# A nanobody against an antibiotic biosynthesis monooxygenase

Let's begin on the surface that this nanobody covered: a stretch of helix, the loop leading out of it, and the strands alongside. It belongs to an antibiotic biosynthesis monooxygenase from an Alphaproteobacteria bacterium.

Here is the target: MSCVHTAHLVLKPECIERFKARIRKHAEMCLHVEDGCLDFRTFQDREDPTRFMMFEVYADKDADTVHRNTPHFKQLRGEIDEWVTEREWWFWEEFSET

And here is the starting binder: QVQLQESGGGLVQTGGSLRLSCKASGRLNDRFLLAWSRQAPGKQREFVASIRRSDGSTYYSGSVKGRFTVSRDNAKETVYLQMNDLKPEDSAVYYCAAKLLGALLRPGEKVLYWGRGTQVTVSS

Structure prediction before any mutation:
Amino acid sequence: MSCVHTAHLVLKPECIERFKARIRKHAEMCLHVEDGCLDFRTFQDREDPTRFMMFEVYADKDADTVHRNTPHFKQLRGEIDEWVTEREWWFWEEFSET
Amino acid sequence: QVQLQESGGGLVQTGGSLRLSCKASGRLNDRFLLAWSRQAPGKQREFVASIRRSDGSTYYSGSVKGRFTVSRDNAKETVYLQMNDLKPEDSAVYYCAAKLLGALLRPGEKVLYWGRGTQVTVSS
Repeated sequence: MSCVHTAHLVLKPECIERFKARIRKHAEMCLHVEDGCLDFRTFQDREDPTRFMMFEVYADKDADTVHRNTPHFKQLRGEIDEWVTEREWWFWEEFSET
Repeated sequence: QVQLQESGGGLVQTGGSLRLSCKASGRLNDRFLLAWSRQAPGKQREFVASIRRSDGSTYYSGSVKGRFTVSRDNAKETVYLQMNDLKPEDSAVYYCAAKLLGALLRPGEKVLYWGRGTQVTVSS
């Protein structure tokens, strides 16, 4: 069963362009290197340019856990933590008609 | 359904070369990422190299970069791993994988396929 999570970040205004470049590189690395990363897309809010959402799909809960423990995830966090003013993670289940 | 079949493994001396092939029995669309991984006895499976079917972009692990080359022939539904300057630590079972990117938006679709593996043994 696929695991979906979204990461919701608010950036310092002066860090927006650096963040865009860095997260694009990170998304490509996840897609290529992690067997269990099935999708990694990045969105910017239509009205507030400091607000971003990453939409991530992992093959299962184990793949999601592996992702969070990779060296490249830890490196990303170390680089971007000082750029981020707010962050939240949400976890989703796909629903179907009942 | 996609079935993957690796071939080209064998015994080779240190410094030698081998070319692995992975043929898909089903159709692959442009959303597929094709990858090679390997597993040595007593170790966890590790990523080796990958290639996007759509644009041919590649990615390599640090341990093989500069020595291994991944490539594709989309008409034959085949991906290759050219392994040069082989070392004893490259000995492993090599697995081909096909991963369908963005598949969450298509529920019920199988998204990750593995081959059965091919043994590569590098003697000193």

Every structure and binding effect I describe was predicted by computer, and none was measured. Residues are numbered sequentially along each chain, without an antibody numbering scheme. All mutations were in the binder, and each mutant was built on the best design so far and compared with it.

## Leu100 to Lys

Leu100, in the binder's CDR3 loop, only grazed the target's Leu38. Introduced into this binder, lysine was a neutral change for predicted binding, and we kept leucine. Lys100 grazed Leu38 too, so the position was probably too peripheral for a charge to matter.

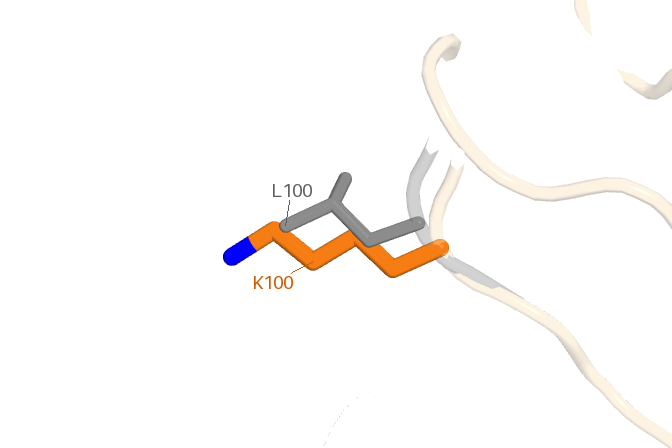
Leu100 to Lys, with the old side chain gray and the new one orange; target residues, blue in these close-ups, are too distant to appear here. These views use one predicted model apiece and draw its polar contacts as dashes; the discussion ignores those that don't recur across predictions.

## Leu104 to Pro

Further along CDR3, Leu104 rested against Val57 on a target strand. With proline there, the computed outcome for binding was flat, and leucine stayed. Pro104 had no lasting contact with the target, which suggests that the Val57 contact contributed little at this stage.

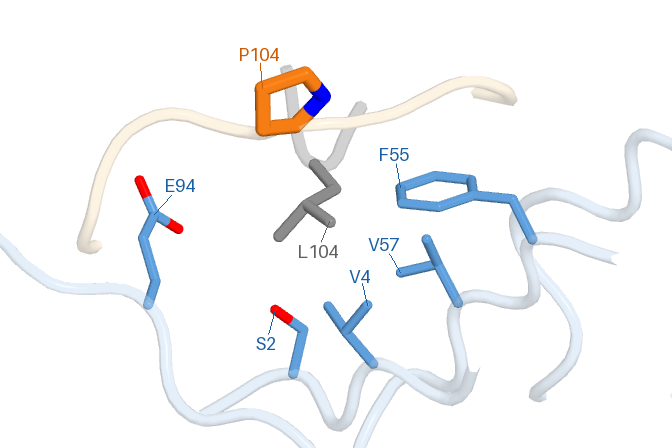
Leu104 to Pro, with target residues Ser2, Val4, Phe55, Val57 and Glu94.

## Arg52 to Ser

In CDR2, Arg52 formed a salt bridge with Glu28 on the target's helix. So here's the deal with the serine mutant: it was predicted to bind about the same, and we kept arginine. Ser52 made no persistent contact. The bridge was apparently dispensable, as often happens when water competes for the charges.

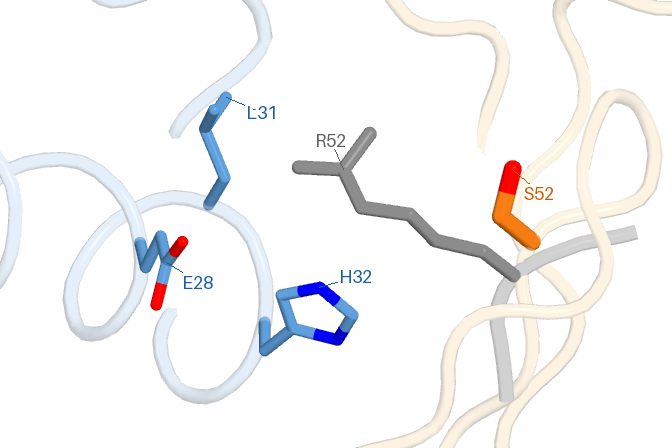
Arg52 to Ser, with target residues Glu28, Leu31 and His32.

## Leu105 to Val

Leu105, in CDR3, had no settled partner on the target. When it became valine, predicted binding improved, and this became the best design so far. Val105 lay against the target's Ser2 and made a hydrogen bond to it involving the backbone. Valine is shorter and branches close to the main chain, which may have helped the loop settle beside the target's amino terminus.

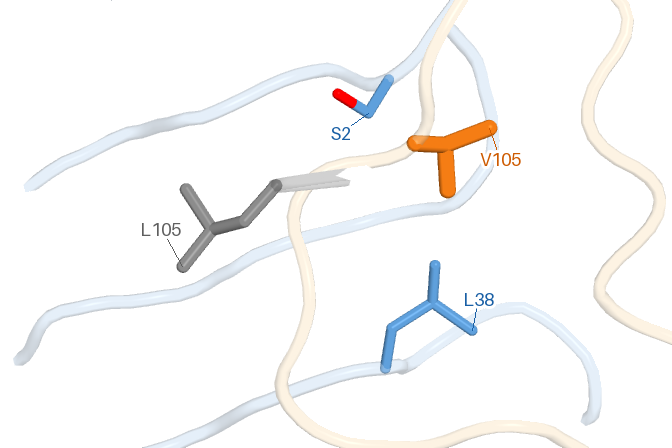
Leu105 to Val, with the old binder laid onto the new pose, beside target residues Ser2 and Leu38.

## Ser50 to Val and Arg52 to Tyr

Two CDR2 mutations came together here. Ser50 had hydrogen-bonded to the target's His32, and Arg52 had paired with Glu28. In the mutant with Val50 and Tyr52, the binder's predicted hold was far weaker, and both were dropped.

The binder could not be placed reliably, so there were no new contacts to read. Since serine had been tolerated at 52, losing the salt bridge seems an unlikely cause. Valine cannot replace the hydroxyl of Ser50, and tyrosine might have crowded the helix, but this mutant could not separate those explanations.

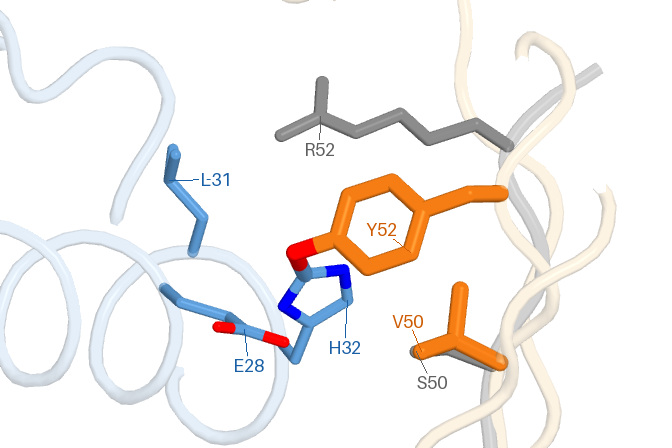
Ser50 to Val and Arg52 to Tyr, with target residues Glu28, Leu31 and His32.

## Arg106 to Asn

Arg106, in CDR3, made a salt bridge to the target's Glu94. After the change to asparagine, the binder was expected to hold on about as tightly as the best design so far, so arginine remained. Asn106 found no regular partner, and binder Val105 stopped resting against target Ser2. This salt bridge also seemed to count for little.

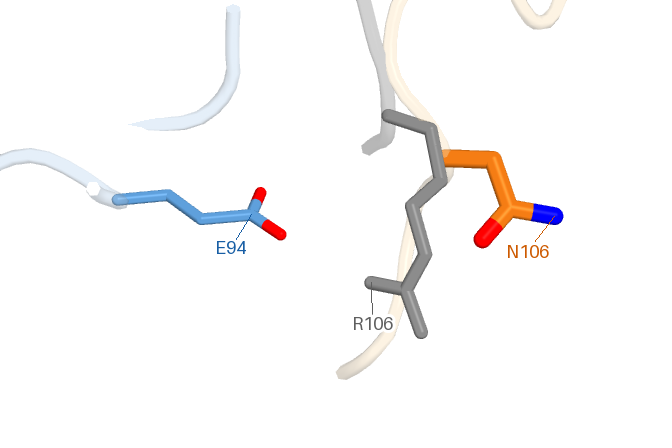
Arg106 to Asn, with the target's Glu94.

## Leu101 to Phe

Leu101, in CDR3, sat against Leu38 on a target strand. Putting phenylalanine there was a setback for predicted binding, and it was not kept. Phe101 only brushed Leu38, and binder Val105 lost its packing against target Ser2. Both side chains are hydrophobic, so I suspect shape: a broad, rigid ring may not fit where leucine did.

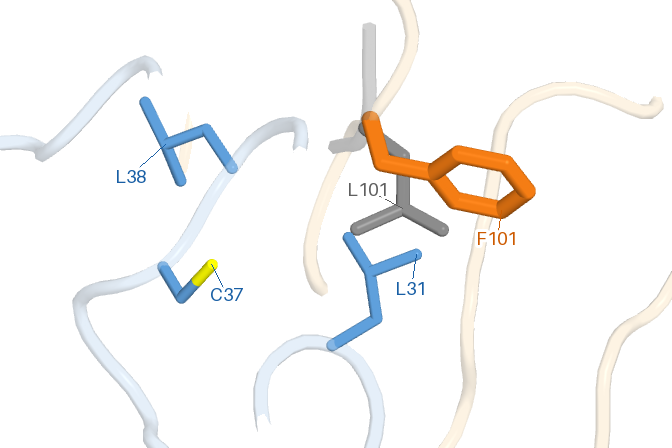
Leu101 to Phe, with target residues Leu31, Cys37 and Leu38.

## Leu33 to Gly

The binder's Leu33, in CDR1, leaned on His32 of the target's helix. For the glycine mutant, the computed outcome was strongly negative for binding, so leucine stayed. No trustworthy arrangement of the complex emerged. Removing the side chain probably took away a nonpolar surface for the histidine ring, and glycine may also have loosened the binder's own structure.

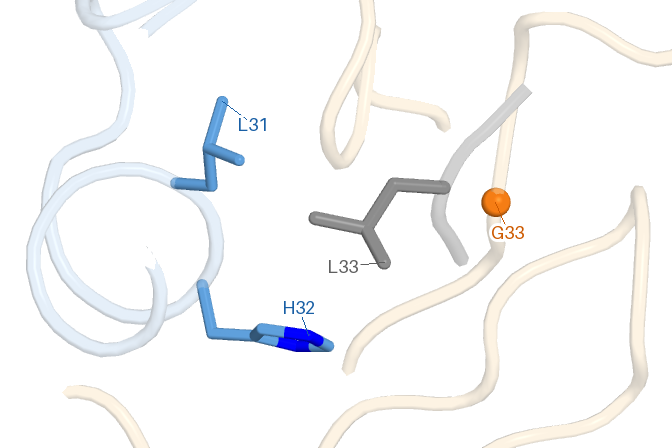
Leu33 to Gly, laid onto the earlier design's pose, with target residues Leu31 and His32.

## Val111 to Leu

Val111, late in CDR3, also lay against the target's Leu38. The leucine mutant was predicted to bind the target worse, and we kept valine. Leu111 still met Leu38, so the contacts did not explain the loss.

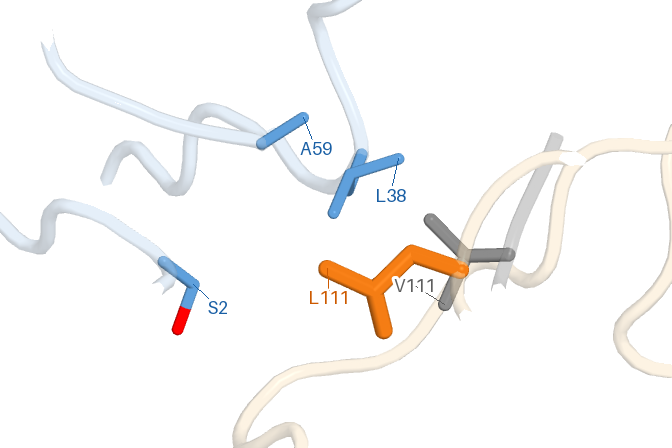
Val111 to Leu, with target residues Ser2, Leu38 and Ala59.

## Leu101 to Ile

Back at binder position 101, leucine was in contact with the target's Leu38. With isoleucine, modelled binding improved, and the mutation was carried forward. Ile101 kept Leu38 and also reached Leu31 on the target's helix. Isoleucine is the same size as leucine, so moving the branch point probably gave a better fit between those two side chains.

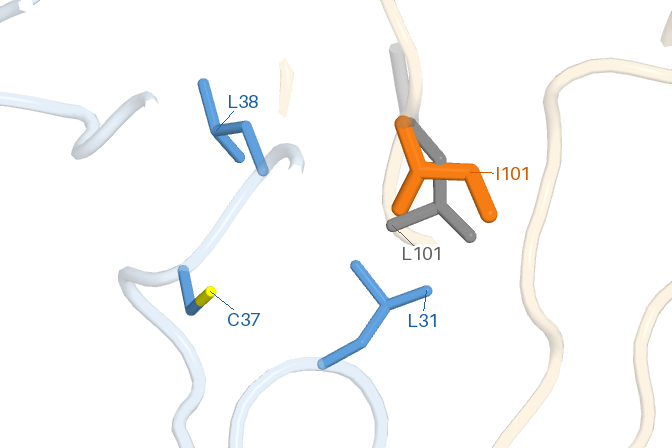
Leu101 to Ile, with target residues Leu31, Cys37 and Leu38.

## Ile101 to Ser

Next, Ile101, which spanned the target's Leu31 and Leu38, became serine. The binder's computed hold was much weaker, and isoleucine stayed. Ser101 hardly reached either leucine, and binder Leu104 lost a contact with target Glu94. Taken together, the mutants at 101 suggest a spot suited to a medium-sized aliphatic group, with serine too small and polar and phenylalanine too bulky.

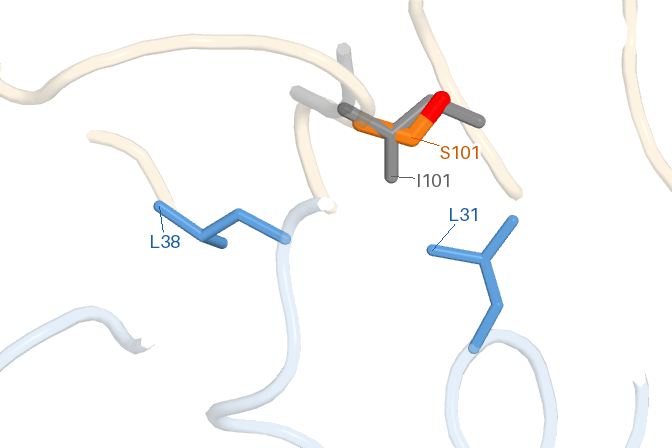
Ile101 to Ser, with target residues Leu31 and Leu38.

## Val111 to Tyr

Binder Val111 still rested on the target's Leu38. After it became tyrosine, the binder was predicted to hold on more tightly, giving a new best design so far.

Tyr111 covered both Leu38 and Ala59 of the target, and contacts shifted around it. Binder Leu104 gained target Ser2, while Val105 traded its packing against Ser2 for Ala59. Binder Ile101 came away from Leu38, and binder Tyr59 from target Val33. Since leucine had fared worse here, extra size alone seems insufficient; the flat ring may have suited this patch, though the rearrangement could also have contributed.

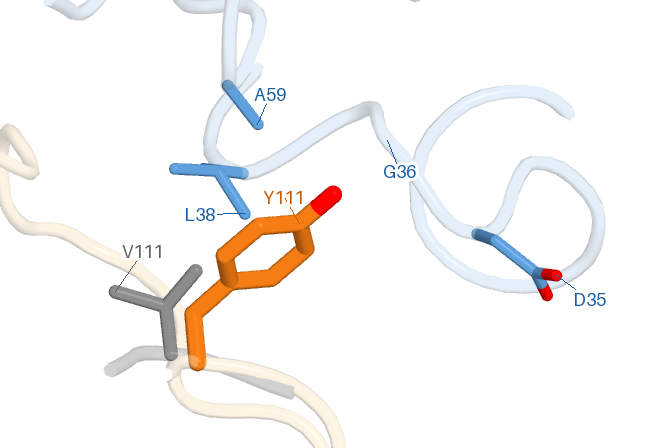
Val111 to Tyr, with target residues Asp35, Gly36, Leu38 and Ala59.

## Arg106 to Asn alongside Tyr111

By now, binder Arg106 only skimmed the target's Met1. Introduced into this design, asparagine was neutral for predicted binding and was not adopted. Asn106 again had no consistent contact, so in both settings the arginine appeared to add little.

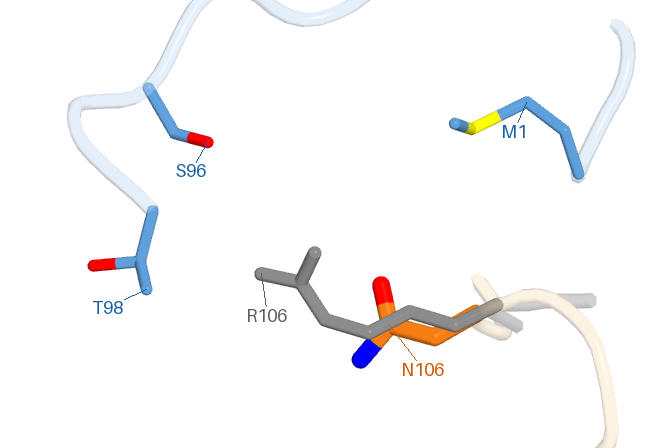
Arg106 to Asn, with target residues Met1, Ser96 and Thr98.

## Tyr111 to Pro

Binder Tyr111 lay across the target's Leu38 and Ala59. Replacing it with proline gave a negative computed outcome for binding, and we kept tyrosine. Pro111 retained Leu38 but lost Ala59. Binder Leu104 also left target Ser2, and Val105 lost both its backbone hydrogen bond with Ser2 and its contact with Ala59. Proline's shorter reach and constrained backbone probably unsettled this whole part of CDR3.

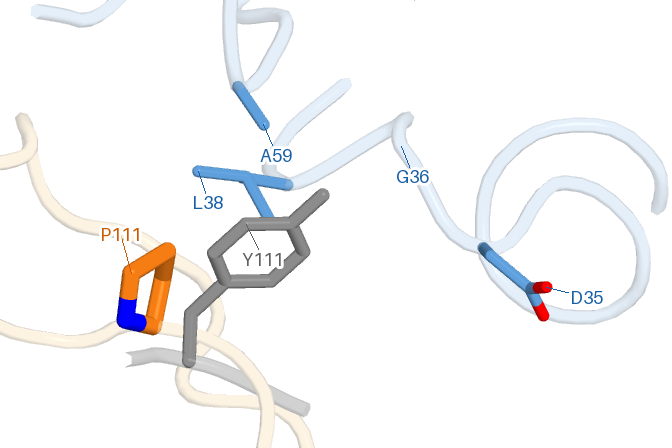
Tyr111 to Pro, with target residues Asp35, Gly36, Leu38 and Ala59.

## Lys99 to Arg

Lys99, at the start of CDR3, hydrogen-bonded to the backbone of the target's Leu31, Glu34 and Cys37, and lay against Leu38. The arginine mutant was predicted to bind far worse and was discarded.

The model gave no dependable placement for it. Arginine keeps the positive charge, so geometry is the likely issue. Lysine's compact ammonium group can sit among backbone carbonyls where a helix ends, and arginine's wide, flat tip may not fit that nook.

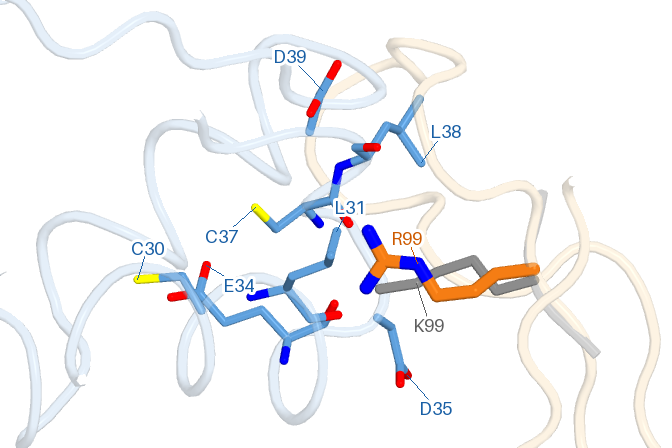
Lys99 to Arg, laid onto the earlier design's pose, with target residues including Leu31, Glu34, Cys37 and Leu38.

## Arg52 to Lys and Ala103 to Ile

At this point Arg52, in CDR2, only grazed the target's Leu31, and Ala103, in CDR3, lightly touched its Leu38 and Val57. With lysine at 52 and isoleucine at 103, predicted binding improved, and both were carried forward.

Lys52 settled against the target's His32, and binder Tyr59 regained target Val33, while Ile103 remained at the fringe of Leu38 and Val57. Closer packing around the helix is a plausible reason, but neither mutation was tried alone, so neither can take the credit.

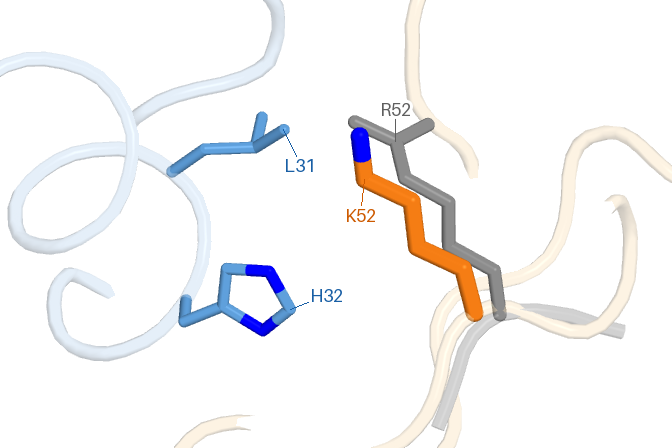
Arg52 to Lys, with target residues Leu31 and His32.

## Ile103 to Trp

Binder Ile103 made only glancing contact with the target's Leu38 and Val57. In the tryptophan mutant, the modelled hold was far weaker, and isoleucine stayed. Trp103 reached the target's Phe55 and made a hydrogen bond to Asp39 involving the backbone, but binder Leu104 lost Ser2, Val57 and Glu94. The large ring may have gained its own contacts by pushing the neighbouring loop out of place.

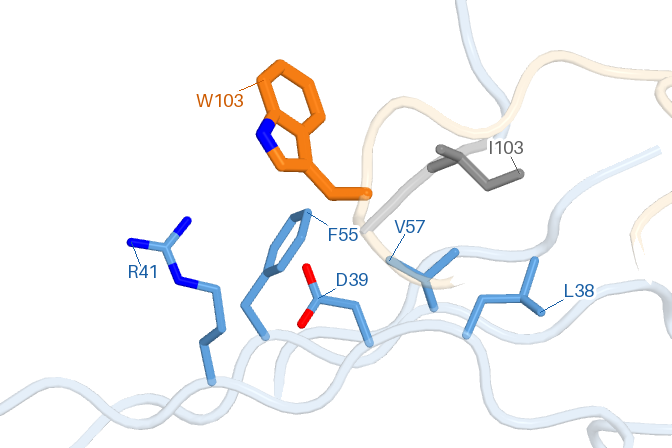
Ile103 to Trp, with target residues Leu38, Asp39, Arg41, Phe55 and Val57.

## Leu104 to Ile

Binder Leu104 now nestled against the target's Ser2, Val57 and Glu94. After the change to isoleucine, the binder was expected to hold on about as tightly as before, and leucine was retained. Ile104 kept Ser2 and Val57 and exchanged Glu94 for Val4. Together with the earlier proline result, this suggests a forgiving position.

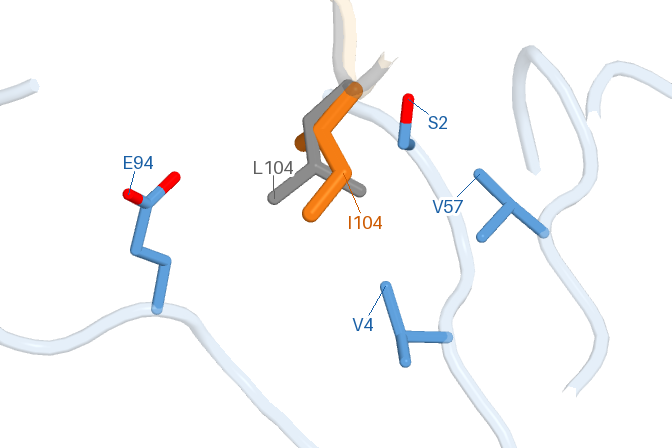
Leu104 to Ile, with target residues Ser2, Val4, Val57 and Glu94.

## The design with Lys52, Ile101, Ile103, Val105 and Tyr111

The best design overall carried Arg52 to Lys, Leu101 to Ile, Ala103 to Ile, Leu105 to Val and Val111 to Tyr. It was predicted to bind far better than the starting nanobody, with a confidently modelled interface.

Here is its sequence: QVQLQESGGGLVQTGGSLRLSCKASGRLNDRFLLAWSRQAPGKQREFVASIKRSDGSTYYSGSVKGRFTVSRDNAKETVYLQMNDLKPEDSAVYYCAAKLIGILVRPGEKYLYWGRGTQVTVSS

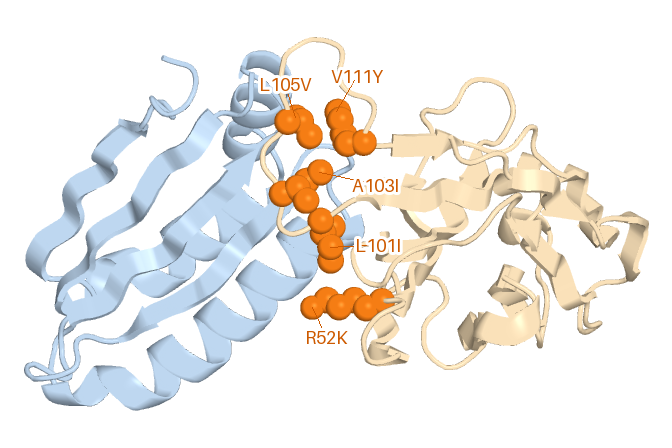
The final complex, with the target pale blue, the binder pale orange and the side chains that differ from the start as orange spheres.

So what does this target want from a binder? At its helix, the predictions favored surrounding His32, with a hydrophobic leucine at binder position 33 and probably a small hydrogen-bonding serine at 50. Binder Phe47 and Tyr59 added aromatic cover there, though neither was varied. Where the helix ends, the predictions strongly favored lysine at 99, bonded to the target's backbone.

Around the target's Leu31, Leu38 and Ala59, they favored carefully shaped packing: isoleucine at binder position 101, tyrosine at 111, and valine at 105, whose backbone paired with target Ser2. Binder Gly102, also never varied, made a backbone hydrogen bond with Leu38.

Positions 100, 104 and 106 tolerated the replacements tried, and salt bridges to the target's Glu28 and Glu94 seemed optional. The predictions argued against glycine at 33, arginine at 99, serine or phenylalanine at 101, tryptophan at 103, leucine or proline at 111, and the pairing of Val50 with Tyr52.